# Substitutions in a minibinder against a Vulcanisaeta SCP2 domain-containing protein

The target is an SCP2 domain-containing protein from Vulcanisaeta.

Target sequence: MTYIFPSREWVDVLCLSLNSDRDFLNAINGWKIDLLLVGRNLSPNVINYLQRTYGVNRVDTVGIFLKFNNSCNEASFIINPDVGSYDYVVIADYDVWLKVLSGLSDPVTTMLSVFRKLEVRGSMVTLVRLAANIVSPMARVIMRIPTEIIR

Starting binder sequence: PKWKDLTPAQKRAAYFARFKIVFLYLLERQGRRKGLSKEEAKRKARDDFELVRGSLQYIANFGQVQADLN

Backbone model:
């Protein structure tokens, strides 16, 4: 069984998978942070998929919201999220997120290749410290999710 | 020399050097977007980079370990 990216089911299985990974739980322990990841400039295929699947007329952006409190406590798939309502936001073009997903076997090199294409809101210091703790286990967890990407 | 010919220490240093360049740029850009002058943004970027230096060194170490497993 594969999970479609970007979809609600993919985001749900991500949160469950993170909470089943000992290394991730060790890395996220002691953290309390809400993080919104936003994809913009969606392809026509993604827009059409989201319109049909979720019954929405206007699709500009998609968001993955992750609430961390010593674990993944909540994950939400949000069409057209209100970016201003969140303290920590990472925004990138959809194709940049696809490069991230394709580079999980070498996540550090991938991070370096995409960093200039990210728009970050909130404390960069806090986000880098979080990333240092979780980049390895989170990349490994995501690689284990059987994923079908809509390009 | 090619990436595969680098020692573990050289790979860590290469990752860290790239992180330093990129993060100083991003931190300065973020400060400028918030209204800091060029000199204020550069100073804040250097201060913020020092707050994350250890984190970036840790990420560089992870990057070197992953590269060596391949």
């Amino acid at each position: 069984m594969t999970y479609i990216f970007p979809s609600r089911e993919w985001v749900d299985v991500l949160c469950l998978s993170l909470n089943s990974d000992r290394d991730f739980l060790n890395a996220i322990n002691g953290w309390k942070i809400d993080l919104l990841l936003v994809g913009r400039n969606l392809s026509p295929n993604v827009i059409n998929y989201l319109q049909r699947t979720y019954g929405v007329n206007r699709v500009d952006t998609v968001g993955i919201f992750l609430k961390f409190n010593n674990s993944c406590n909540e994950a939400s798939f949000i069409i057209n999220p209100d970016v201003g309502s969140y303290d920590y936001v990472v925004i990138a073009d959809y194709d940049v997120w696809l490069k991230v997903l394709s580079g999980l076997s070498d996540p550090v090199t991938t991070m370096l290749s995409v960093f200039r294409k990210l728009e970050v809101r909130g404390s960069m210091v806090t986000l880098v410290r979080l990333a240092a703790n979780i980049v390895s286990p989170m990349a490994r967890v995501i690689m284990r999710i059987p994923t079908e990407i809509i390009r | 020399p090619k990436w595969k010919d680098l020692t573990p220490a050289q790979k860590r240093a290469a990752y860290f050097a790239r992180f330093k360049i990129v993060f100083l740029y991003l931190l300065e850009r973020q400060g400028r977007r918030k209204g800091l002058s060029k000199e204020e943004a550069k100073r804040k970027a250097r201060d913020d980079f020092e707050l994350v230096r250890g984190s970036l060194q840790y990420i560089a170490n992870f990057g070197q370990v992953q590269a060596d497993l391949n």

Every structure and effect described here is computed rather than measured, and rests on how a structure prediction model rates the interface.

## Q30Y and G63W

What happens when the binder takes two aromatic side chains, Q30Y in helix 1 and G63W in helix 2? The design scores far below the start. Binder Q30 hydrogen-bonds to the backbone of target V120 and G122, whereas G63 only grazes target V108. The new complex cannot be modelled reliably, and the two effects cannot be separated. The start remains the current lead.

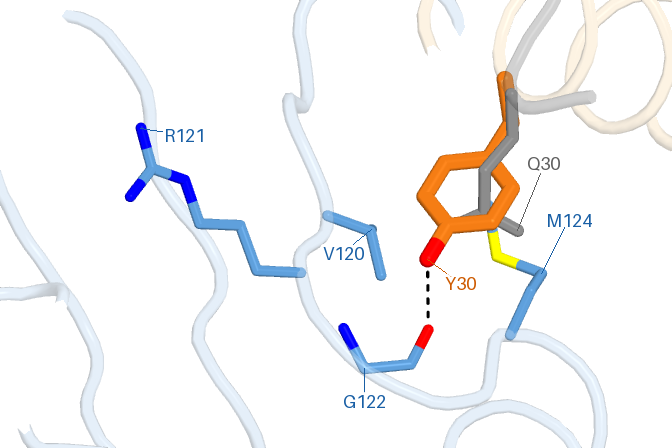
Q30Y beside target V120, R121, G122 and M124, with the old side chain gray, the new one orange and target residues blue. Dashes in these pictures mark polar contacts in a single prediction; some don't hold up in repeat predictions, and the text doesn't count them.

## Q30L

How does Q30L fare on its own? It is predicted to diminish binding greatly. Leucine is close to glutamine in size but has no amide to bond with the target backbone, and the binder's placement becomes uncertain. Those hydrogen bonds probably act as an anchor, and Q30 stays.

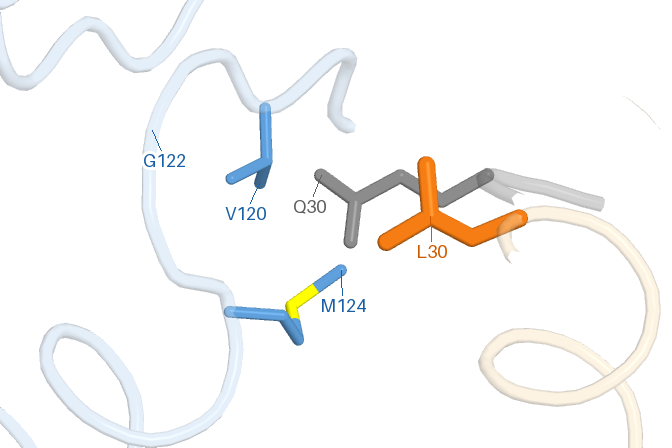
Q30L beside target V120, G122 and M124.

## Y25F

Does removing a hydroxyl from helix 1 with Y25F matter? The design ranks about level with the current lead. Either ring rests against target R116, suggesting that the hydroxyl adds little. Y25 is retained.

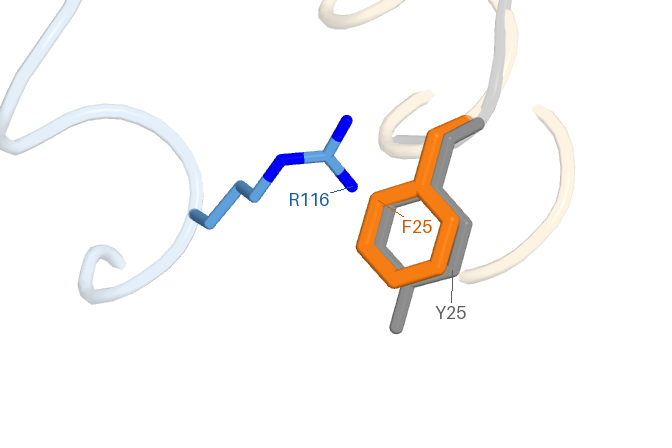
Y25F beside target R116.

## R18A and Y58D

What comes of pairing R18A in helix 1 with Y58D in helix 2? Together they are predicted to improve binding, and this design becomes the current lead. A18 keeps arginine's contact with target L112, so a methyl group seems sufficient there, while D58 gives up tyrosine's contact with target A132.

Elsewhere, binder Y15 shifts its packing from target L112 to T109, binder S55 meets target R129, and binder F62 leaves target V108 and S136. These changes do not clearly explain the gain, and neither substitution can be credited alone.

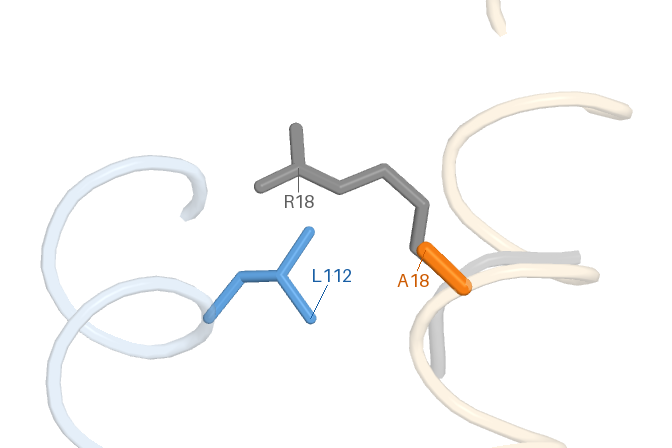
R18A beside target L112.

## Y15R

Can arginine stand in for tyrosine in helix 1, as Y15R? This design ranks far worse than the current lead and is dropped. Y15 lies against target V108 and T109 and hydrogen-bonds to the latter, while R15 merely brushes that area. Binder Q66 also loses its bond to the backbone of target S105. A flexible, charged chain apparently covers this patch less well than a ring.

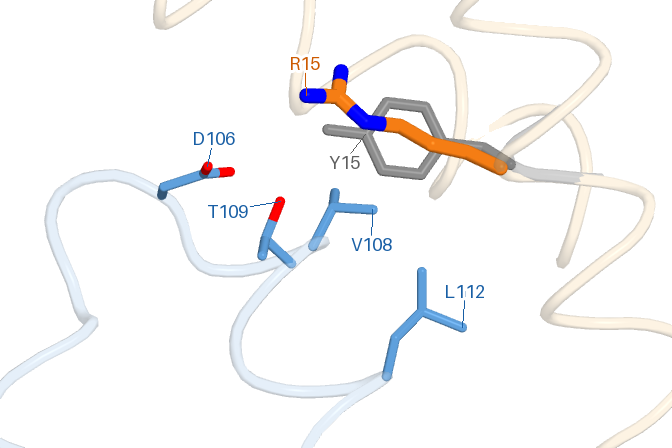
Y15R beside target D106, V108, T109 and L112.

## D48L

What if D48L makes a helix 2 position hydrophobic? The substitution is predicted to impair binding, so D48 stays. Both side chains touch target V125, but binder Q30 loses its hydrogen bond to target V120. That indirect loss may outweigh any benefit of placing leucine against valine.

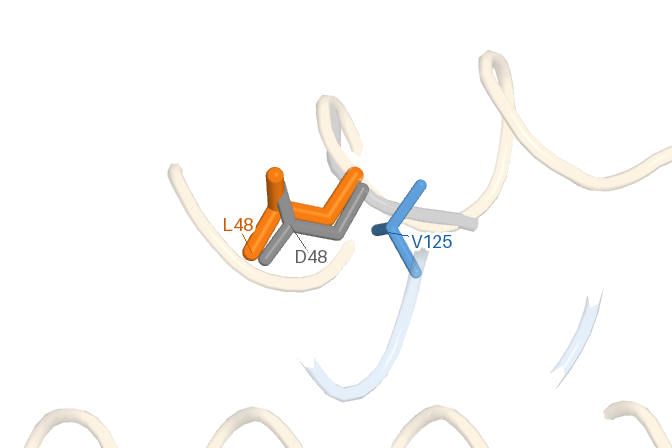
D48L beside target V125.

## R29F

How does the binder respond to R29F in helix 1? It scores below the current lead. R29 makes only light contact with target R116 and L118 here, and F29 finds no lasting partner. Arginine, which is kept, bonds to the backbone of target L118 in the starting design, and losing that option may be the cost.

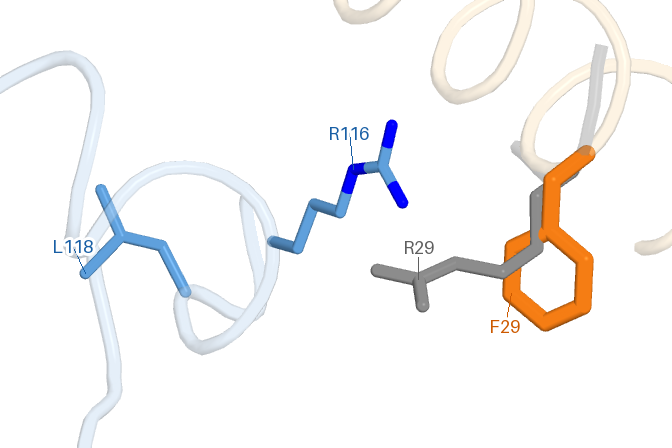
R29F beside target R116 and L118.

## L51M

What does a more flexible side chain, L51M, do in helix 2? Predicted binding is essentially unchanged, and L51 stays. Both residues lean on target V125 and hydrogen-bond to target R129 through their own backbone, an interaction that needs no particular side chain.

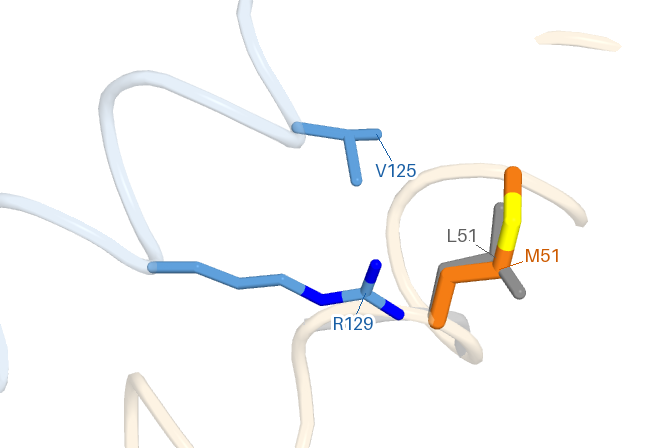
L51M beside target V125 and R129.

## Q30K and S55R

What about a positive charge on each helix, Q30K and S55R? The pair ranks far worse than the current lead and is discarded. Beforehand, Q30 bonds to target V120 and G122 and S55 touches target R129; afterwards, the model cannot place the binder with confidence. Lysine cannot reproduce an amide's bonding pattern, and R55 might repel target R129. Neither effect is isolated, though the result agrees with the other Q30 replacements.

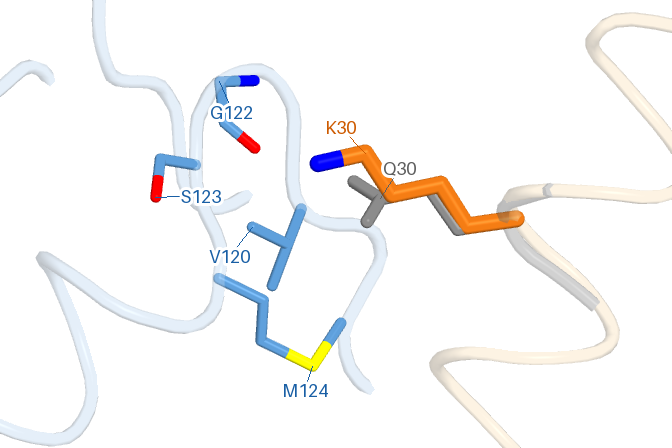
Q30K laid onto the earlier design's pose, beside target V120, G122, S123 and M124.

## G63F

What follows when G63F puts a ring on helix 2? It is predicted to boost binding, making this design the current lead. Glycine scarcely reaches target V108, whereas phenylalanine settles against the hydrophobic target residues L104, M111 and F115.

Binder I21, S55 and I59 gain contacts with target L112, V128 and A131, respectively, while binder Y15 loses target T109 and binder F19 loses target V108. The gain could reflect new packing, or a steadier helix once flexible glycine is gone.

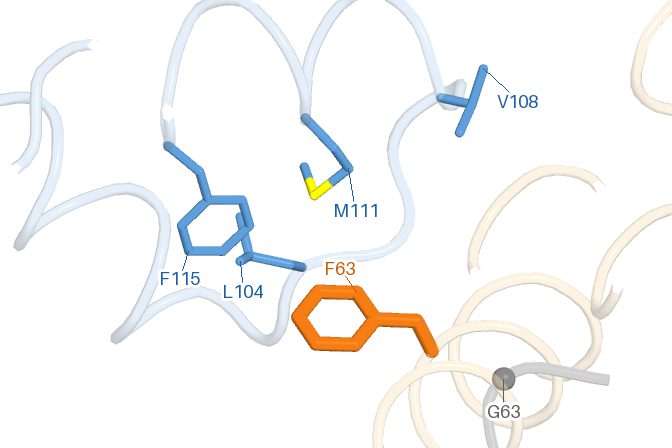
G63F beside target L104, V108, M111 and F115.

## V22W

How does a larger residue in helix 1, V22W, compare? It scores below the current lead, so V22 remains. Tryptophan keeps valine's contact with target F115, bonds to that residue's backbone and reaches target M124. However, binder I21 loses target L112, and binder R29 loses its bond to target L118. The added bulk seems to come at its neighbours' expense.

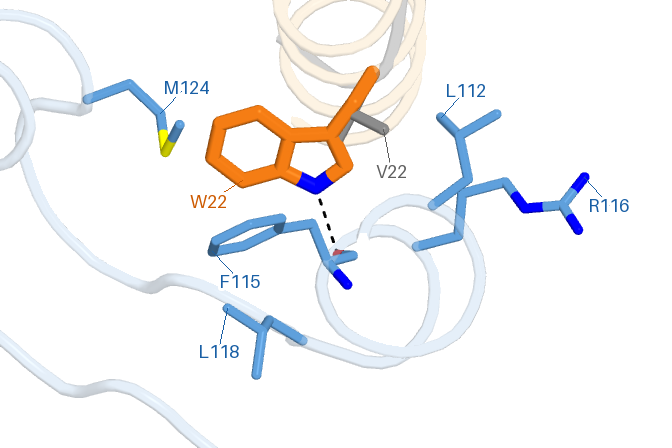
V22W beside target L112, F115, R116, L118 and M124.

## V52Y

And what of a larger residue in helix 2, V52Y? It is predicted to impair binding severely and is set aside. V52 sits against target V125 and V128, but tyrosine yields no dependable model of the complex. Its long, polar-tipped side chain probably does not fit the space.

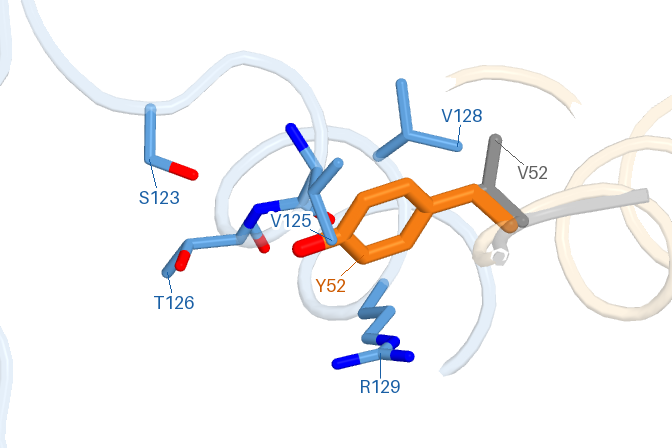
V52Y laid onto the earlier design's pose, beside target S123, V125, T126, V128 and R129.

## L27A

What does trimming a helix 1 side chain with L27A do? The design ranks better and becomes the current lead. Leucine presses against target M124, while alanine hardly reaches it. The contacts do not explain the gain, although alanine favors helices and may leave its neighbours more room.

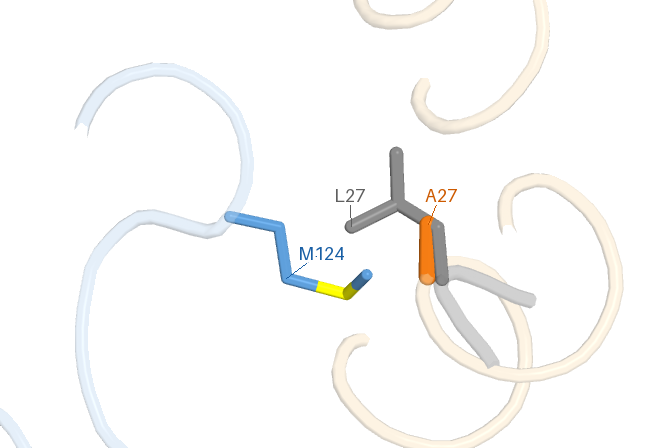
L27A beside target M124.

## L51E and F63E

How do two glutamates in helix 2, L51E and F63E, perform? They are predicted to diminish binding sharply, and neither is kept. E51 preserves leucine's contacts and adds a salt bridge to target R129, but E63 abandons target L104, M111 and F115.

Binder F19 gains target M111, while binder W3, A14 and Y15 lose contacts along target D106 to V108. A charge facing the hydrophobic patch is a plausible cause, though the pairing leaves this unproven.

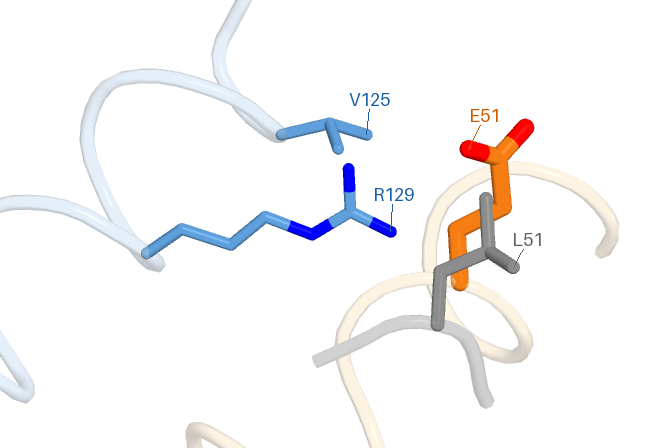
L51E beside target V125 and R129.

## F63A

What if F63A reduces that ring to a methyl group? The design scores about the same as the current lead, which keeps F63. Of the ring's partners, alanine only skims target L104, while binder Y15 gains target M111. The earlier benefit of G63F may therefore owe more to replacing glycine than to the ring, or Y15 may compensate.

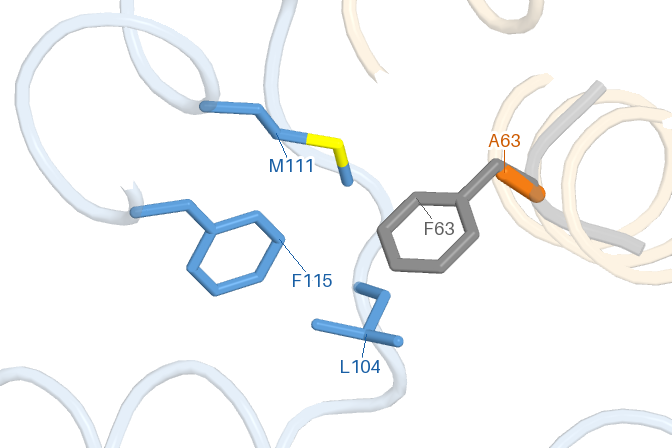
F63A beside target L104, M111 and F115.

## L26R

Where does L26R in helix 1 leave the design? It ranks worse than the current lead, so L26 stays. Arginine retains leucine's contacts with target L118 and M124, reaches target R116, and bonds to the backbone of target F115, R116 and L118. Meanwhile binder Y15 loses target V108, and binder F63 loses target L104. Those losses, or the cost of partly burying a charge, may outweigh the new bonds.

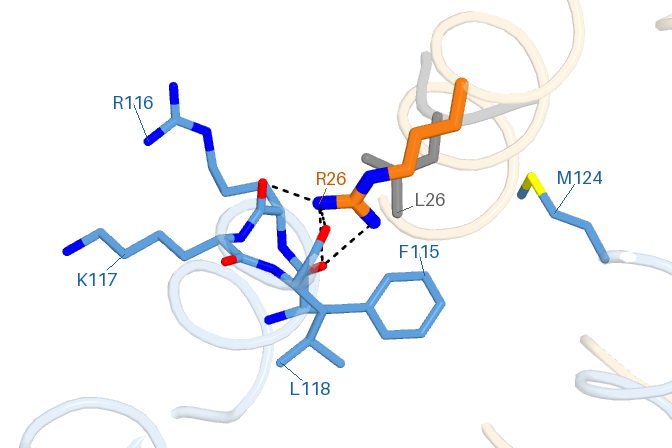
L26R beside target F115, R116, K117, L118 and M124.

## What this target wants from a binder

The best design carries R18A, L27A, Y58D and G63F. It ranks far better than the start, and its interface is predicted with confidence.

Final binder sequence: PKWKDLTPAQKRAAYFAAFKIVFLYLAERQGRRKGLSKEEAKRKARDDFELVRGSLQDIANFFQVQADLN

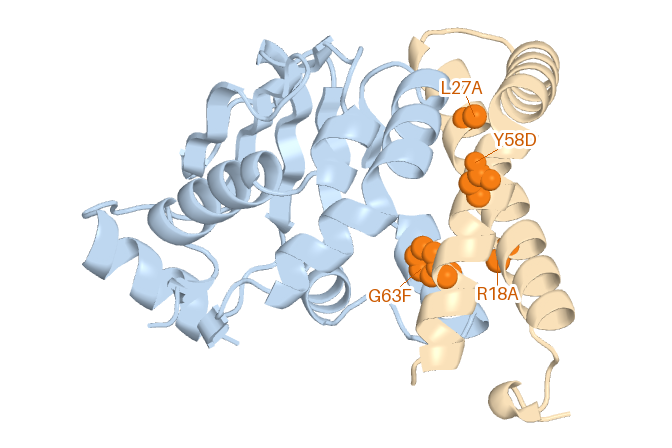
The whole final complex, with the target pale blue, the binder pale orange and side chains that differ from the start as orange spheres.

The predictions favor glutamine at binder position 30, bonding to the backbone of target V120 and G122, and tyrosine at 15, beside target D106 and V108. Between them, they favor modest hydrophobic side chains: binder V22 against target L112 and F115, binder L26 against target L118 and M124, and binder V52 against target V125 and V128.

Elsewhere on the binder, alanine is preferred to leucine at 27, either phenylalanine or alanine serves at 63, and A18 and D58 are supported only as a pair. Positions 25 and 51 tolerate conservative substitutions.

The predictions argue against replacing binder Q30, putting large rings at 22 or 52, placing arginine at 15 or 26, making R29 or D48 hydrophobic, or combining glutamates at 51 and 63. An added hydrogen bond or salt bridge is best judged alongside what the rest of the modelled interface gives up.